Designing a minibinder against a class I cytochrome c from Thermaceae

The surface that this binder covers on the Thermaceae class I cytochrome c is mostly loop. One loop presents a hydrophobic run of leucine, proline, isoleucine and phenylalanine, another offers a proline, a tryptophan and exposed backbone, and a short stretch of helix completes the site. All structures and binding outcomes here are computer predictions, not measurements.

The target sequence: MRVWGRTLLVALLLGGLALAQDGLGAQVYQQCAGCHQESGMGLPGIFPPLAGTLPRIAAAEGGRDYLIRVVLFGMMGPIESVNGSYNGQMPAWGGSFDDAQIAAVLNYVLTAWGNDALLPKGWEAIAPEEVQAARVEDLKPQEVLKLRPKVEFGE

The starting binder, 66 residues forming three helices: SPLELFLAMSPGEREESLRRMEESMRSFRKFLAQYEGREDAPQYQQMKANYERLEGYYEQFKEANQ

Folding the sequences together gives this model.
């Protein structure tokens, strides 16, 4: 094989990774899109939106800790969001995904759909070590609901 | 309520909503099929509950959209 042919293969692999919409976070999100949709808009009144909402939750006191624990342990019960109330259940994903995958999907949803522009200045990506630390808590979905910060989504 | 939000949509938005719900239900059915013989698993029960809730709203919305 010619040397330029191997260089093209390496460049294609590197270029694919650099241009991939299928990063680890986006790959994990495919399991979430049935409810939250590819657009992150959810289904109004049924499954809550992530687009336009998560950065405000993340910026609130306790919001970062809440979001990690929602994905790890699930959540159930009534919440308020931009389109009114929602009262269902978010499945627990801690048994399905490792710490790197949960950090990656959280970072994906916090930056996708224009959410990156809504994050506070100096926001740092969620590290897998933060997910690892939270796993030991073994929270029930109803307990996770109590961690949700109060956030206003309108004007 | 979900029905009130649906009825506030334009006719085109209602059709798109129903289409997305159908796509979501197909995704749920694929997920649930992976649990053949393991239907007592908590992950299965959680996703099945969400699927049944979605299916109920879908039938309600279809009826209201006539």
């Amino acid at each position: 094989m010619r040397v330029w042919g191997r260089t093209l293969l390496v460049a294609l692999l590197l270029g694919g990774l650099a241009l991939a919409q299928d990063g680890l976070g986006a790959q994990v999100y495919q399991q979430c899109a049935g409810c939250h949709q590819e657009s992150g808009m959810g289904l109004p009144g049924i499954f809550p939106p992530l687009a336009g909402t998560l950065p405000r939750i993340a910026a609130a006191e306790g919001g970062r800790d809440y979001l990690i624990r929602v994905v790890l342990f699930g959540m159930m019960g009534p919440i308020e969001s931009v389109n009114g109330s929602y009262n269902g259940q978010m499945p627990a994903w801690g048994g399905s995904f490792d710490d790197a995958q949960i950090a990656a999907v959280l970072n994906y949803v916090l930056t996708a759909w224009g959410n990156d522009a809504l994050l506070p200045k100096g926001w740092e990506a969620i590290a897998p070590e933060e997910v690892q630390a939270a796993r030991v808590e073994d929270l029930k979905p109803q307990e996770v609901l109590k961690l949700r910060p109060k956030v206003e989504f309108g004007e | 309520s979900p029905l009130e939000l649906f009825l506030a949509m334009s006719p085109g938005e209602r059709e798109e909503s129903l289409r997305r719900m159908e796509e979501s239900m197909r995704s749920f059915r694929k997920f649930l099929a992976q649990y053949e013989g393991r239907e007592d698993a908590p992950q299965y029960q959680q996703m099945k509950a969400n699927y049944e809730r979605l299916e109920g709203y879908y039938e309600q919305f279809k009826e209201a959209n006539q």

In the starting model, the binder's first helix lay against target P44, G45 and I46. Its second reached target G34, C35, L43, F47 and W93, and its third ran from target W93 and P91 across to F47 and I46. Each set of substitutions was made in the best design so far.

The first design carried M21→R/Q46→I. Binder M21 had rested on target L43, while Q46 lay against target P91 and hydrogen-bonded to the backbone of A92. Introduced into the starting design, the pair produced a large loss in predicted binding and was dropped. The variant could not be placed on the target reliably. A charge beside leucine, or an aliphatic group beside polar backbone, could have been responsible.

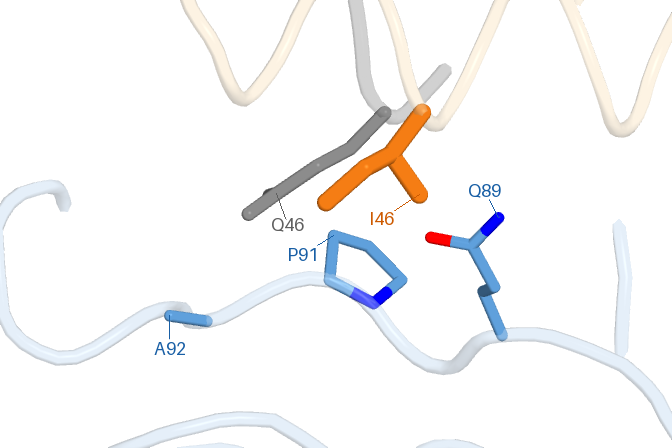
Binder Q46→I near target Q89, P91 and A92, with the old side chain gray, the new one orange and target residues blue. Each close-up shows one of several predicted models, with close polar atoms joined by dashes; the text follows the consensus of the predictions, so the two can differ.

L54→F/Y57→L changed two third-helix residues that had covered target F47 and I46, respectively. It greatly weakened predicted binding and was discarded. No dependable pose emerged, but since both replacements were hydrophobic, this patch probably needs a particular shape as well as a greasy partner.

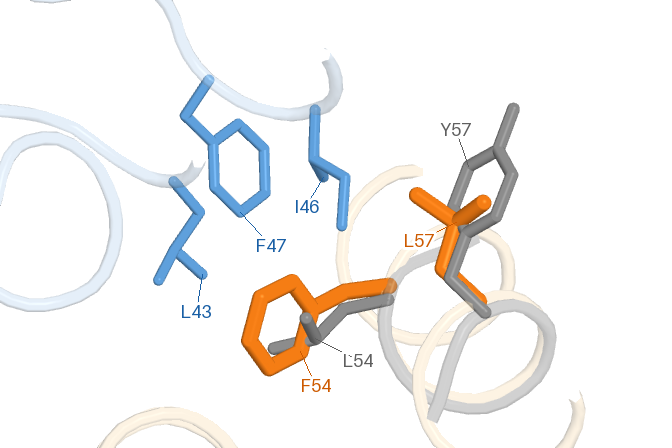
L54→F/Y57→L laid onto the earlier pose, beside target L43, I46 and F47.

M47→F/R53→E, on the same helix, replaced a methionine touching target P91 and an arginine that leaned on target I46 and bonded to its backbone. The variant showed much poorer modelled binding and was set aside. Its position was uncertain. Glutamate cannot donate arginine's hydrogen bond, and a rigid ring may not fit where methionine did.

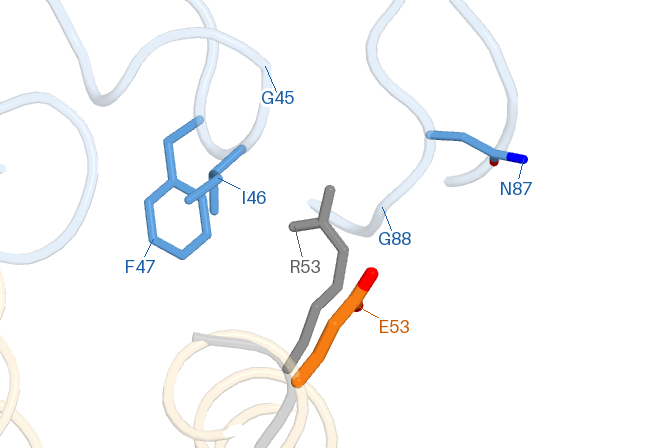
R53→E laid onto the earlier pose, near target G45, I46, F47, N87 and G88.

Next came S24→A/F61→V. On the second helix, S24 had hydrogen-bonded to the backbone of target G34; late in the third, F61 had touched target I46. These substitutions produced a large loss in computed binding and were not kept. There was no convincing complex to inspect, though trimming both side chains may have loosened separate points of attachment at once.

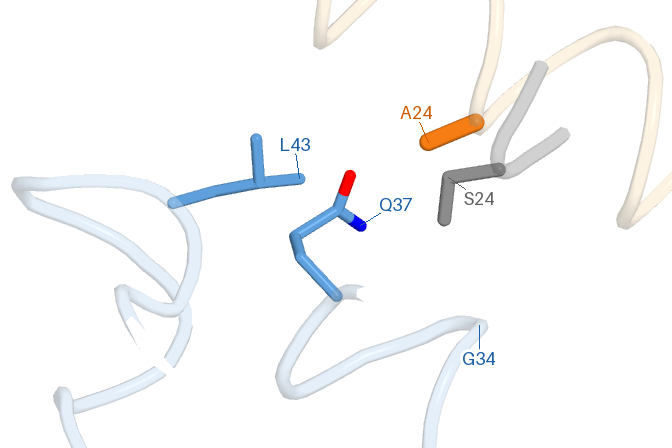
S24→A beside target G34, Q37 and L43.

P2→I/R53→G altered the first-helix proline that sat on target G45 and I46, along with the arginine bonded to target I46. It sharply weakened predicted binding and was rejected. The binder adopted a different pose, with I2 on target I46 and G53 making no lasting contact. Losing the proline's fit or putting glycine in a helix might have prompted the shift.

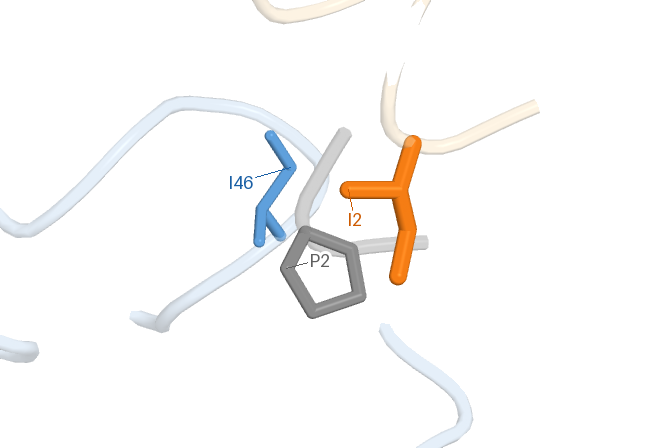
P2→I beside target I46, with the old binder laid onto the new pose.

In F28→Y/Q43→E/R53→H, the second-helix F28 had contacted target C35 and F47, the third-helix Q43 target W93, and R53 again target I46. The variant showed far poorer predicted binding, so the starting design stood. Without a trustworthy pose, I can only suggest that a hydroxyl in a nonpolar contact, a charge beside tryptophan or the shorter reach of histidine was costly.

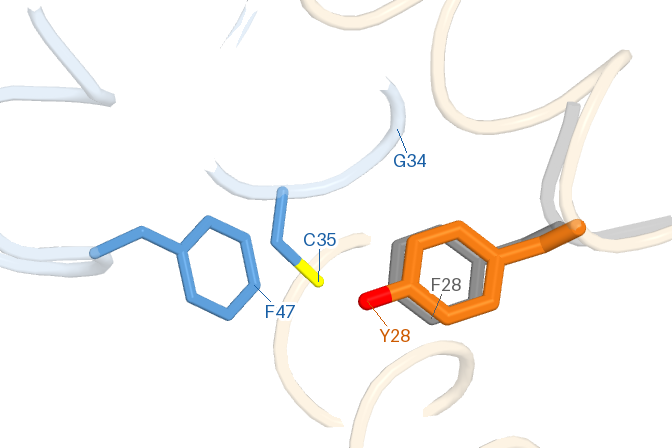
F28→Y near target G34, C35 and F47.

L5→T/N50→I replaced a first-helix leucine on target P44 and a third-helix asparagine that touched target F47 and bonded to the backbone of Q89. Introduced into the starting design, it produced a gain in predicted binding and became the best design so far. T5 met target P44 and G45, while I50 nestled against target F47, Q89 and P91. Binder R53 let go of target I46 altogether. A hydrophobic bridge between the target's loops plausibly outweighed the lost hydrogen bonds, although T5 may share the credit.

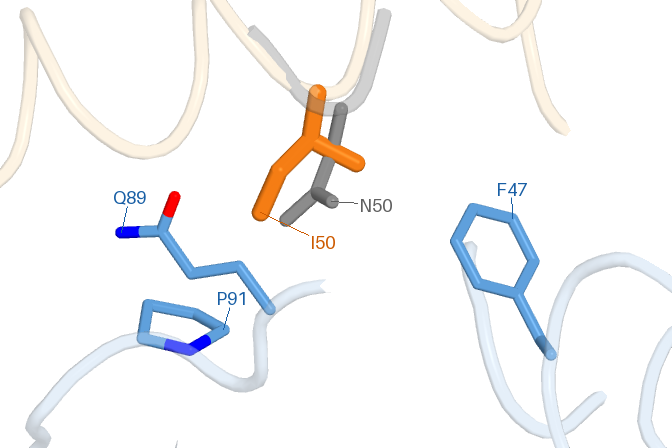
N50→I among target F47, Q89 and P91.

On that background, F28→M/Q46→K changed the ring against target C35 and F47 and the glutamine engaging target P91 and A92. It had essentially no effect on predicted binding and was not adopted. M28 only brushed target C35, and K46 grazed target Q89 and P91. Apparently neither the ring nor the glutamine's hydrogen bond was indispensable here.

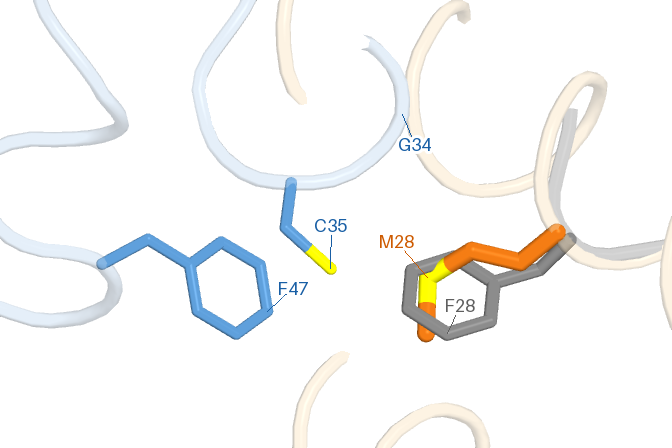
F28→M near target G34, C35 and F47.

Q43→F/Q46→I replaced neighbouring third-helix glutamines, the first on target W93 and the second on target P91 and the A92 backbone. The variant showed poorer computed binding and was dropped. F43 covered target P91 and W93, and binder I46 still touched target P91, but the hydrogen bond was gone and binder F31 lost target W93. The new ring may have displaced an existing contact, or position 46 may have missed its polar tip.

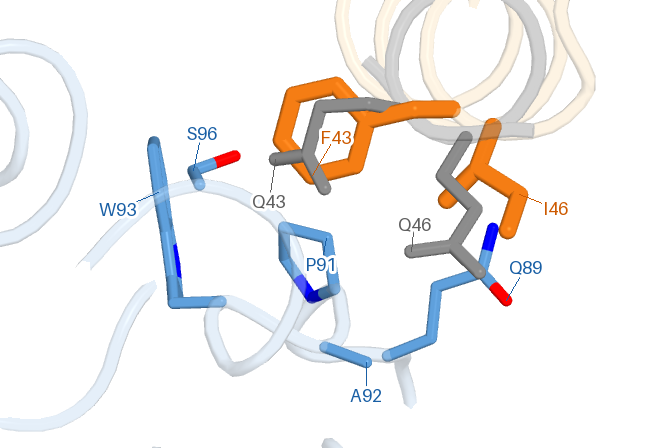
Q43→F/Q46→I against target Q89, P91, A92, W93 and S96.

R20→K/Q43→K/F61→I involved a second-helix arginine that skimmed target Q37 and L43, the glutamine on target W93 and the phenylalanine on target I46. In the best design so far, it produced a loss in predicted binding and was not retained. K20 remained peripheral, while K43 lay on target W93 and bonded to the A92 backbone. However, I61 had no stable partner and binder F31 again left target W93. The added bond probably did not repay the lost packing.

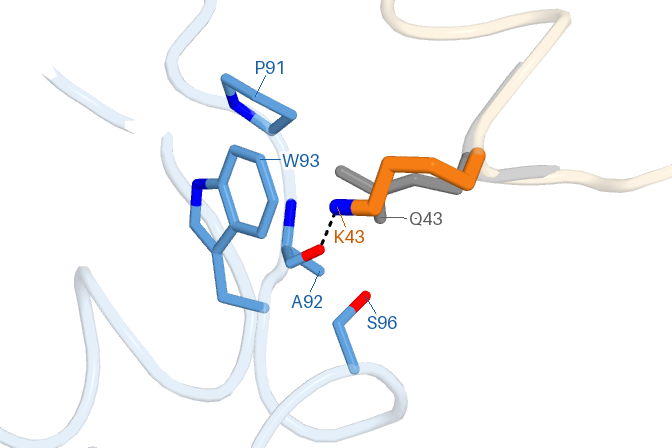
Q43→K near target P91, A92, W93 and S96.

F31→R/Y35→K exchanged second-helix aromatics for basic residues; F31 had touched target W93, whereas Y35 had no persistent contact. The pair weakened modelled binding and was discarded. R31 lay against target Q31, bonding to both its side chain and backbone, and binder Q43 gained a bond to the target A92 backbone. K35 stayed free, and binder F28 lost target F47. Again, polar contacts seemed a poor exchange for nonpolar ones, though an effect of K35 on the binder's fold cannot be excluded.

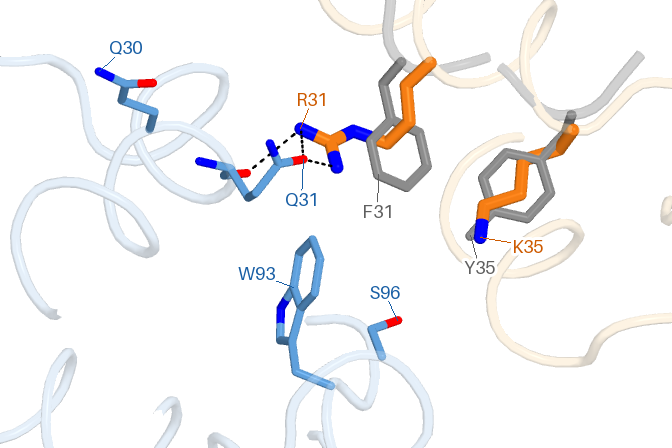
F31→R/Y35→K with target Q30, Q31, W93 and S96.

M9→F/Q46→L changed a loop methionine resting on target P44 and the glutamine at target P91 and A92. The variant showed much poorer predicted binding and was set aside. F9 still touched target P44, and L46 lay against target Q89 and P91 without the backbone bond. A wholly nonpolar residue at 46 was again a suspect, but the contacts do not explain so large a loss.

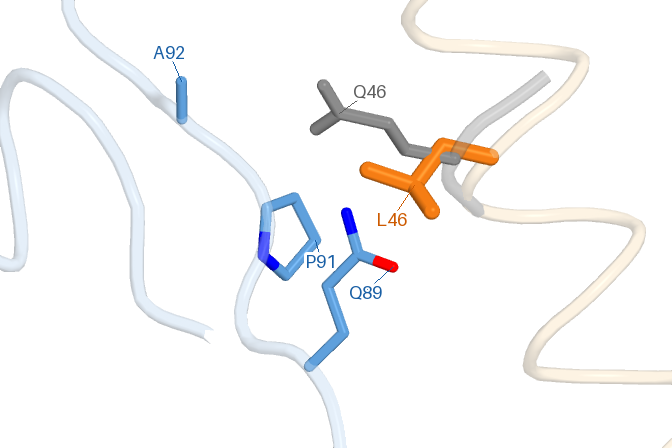
Q46→L beside target Q89, P91 and A92.

S17→L/F28→I, both on the second helix, replaced a serine with no regular partner and the phenylalanine on target C35 and F47. Added to the best design so far, the pair produced a gain in predicted binding and was carried forward. L17 reached target L43, while I28 kept target C35 but not F47, and binder P2 slipped off target I46. The new leucine contact is an attractive explanation, although neither substitution was tested alone.

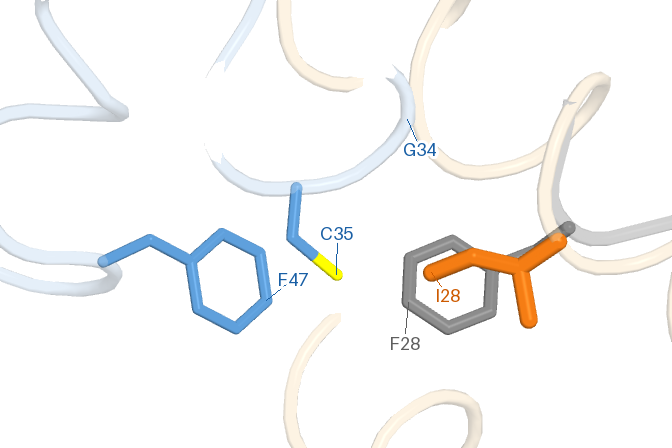
F28→I near target G34, C35 and F47.

S27→T/Q43→I/F61→H followed. The second-helix S27 had grazed target G34, Q43 by now only brushed target S96, and F61 lay on target I46. The combination improved predicted binding and became the best design so far. T27 settled on target G34 and I43 on target P91 and W93, while H61 touched target I46 only lightly. Binder P2 regained target I46 and F31 picked up target Q31, though M47 lost a contact with target W93. Closer packing by the β-branched side chains probably outweighed what was given up.

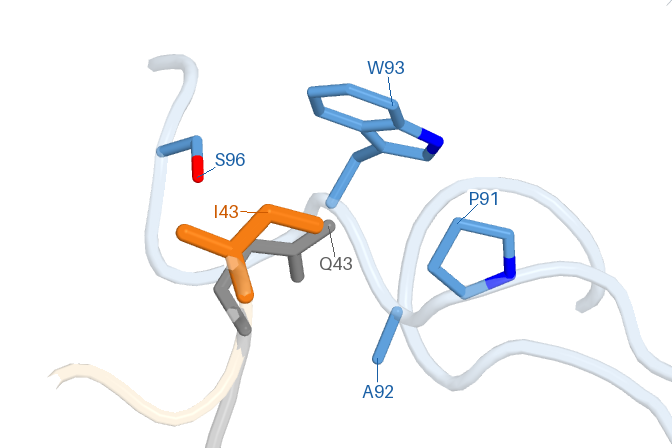
Q43→I with target P91, A92, W93 and S96.

T27→S/R53→G reverted the threonine on target G34 and removed an arginine that no longer held the target. The variant showed roughly unchanged computed binding and was not adopted. S27 made only glancing contact with target G34, G53 had no steady partner, and binder I28 sat more firmly on target C35. This suggests that neither the threonine methyl nor the arginine mattered much at this stage.

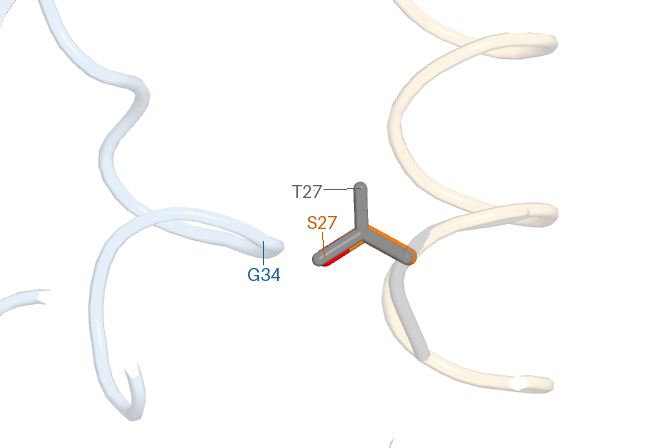
T27→S beside target G34.

I28→L/E36→A changed an isoleucine that only just reached target C35 and a loop glutamate with no stable target contact. Introduced into the best design so far, it produced no net change in predicted binding and was not kept. L28 rested against target C35 and A36 remained unengaged, consistent with position 28 accepting several nonpolar shapes.

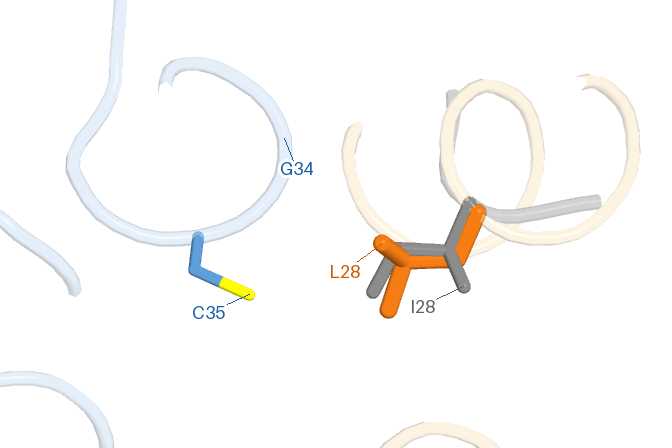
I28→L beside target G34 and C35.

The best design overall carried L5→T/S17→L/S27→T/F28→I/Q43→I/N50→I/F61→H. It was predicted to bind far better than the start, with a confidently modelled interface.

Its sequence: SPLETFLAMSPGEREELLRRMEESMRTIRKFLAQYEGREDAPIYQQMKAIYERLEGYYEQHKEANQ

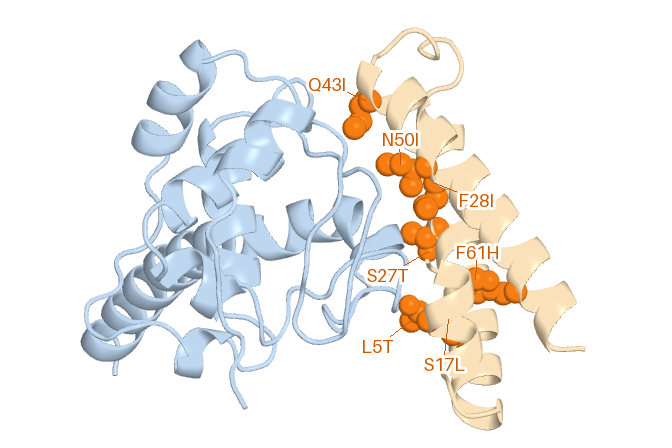
The final complex, with the target pale blue, the binder pale orange and side chains that differ from the start as orange spheres.

The predictions favor a binder that covers both target loops with closely fitting, largely nonpolar side chains. Isoleucine at binder position 50 bridges target F47 and P91, while binder I43, M47 and F31 cover target P91 and W93. Binder L17 meets target L43, binder M21, L54 and Y57 gather around target I46 and F47, and binder P2, T5 and M9 line target P44 to I46. Where target backbone is available, the favored design keeps polar residues: S24 for target G34 and Q46 for target A92. Binder position 28 appears to accept a medium-sized nonpolar residue, 27 either serine or threonine, and 53 even glycine in the improved interface.

The predictions argue against isoleucine or leucine at binder position 46, against trading hydrophobic contacts at 21 or 31 for charge, and against assuming that phenylalanine will improve a contact at 9, 43, 47 or 54. Each of these came with other substitutions, so they are cautions rather than rules. On this surface, extending snug nonpolar packing while keeping S24 and Q46 is expected to do more than adding hydrogen bonds.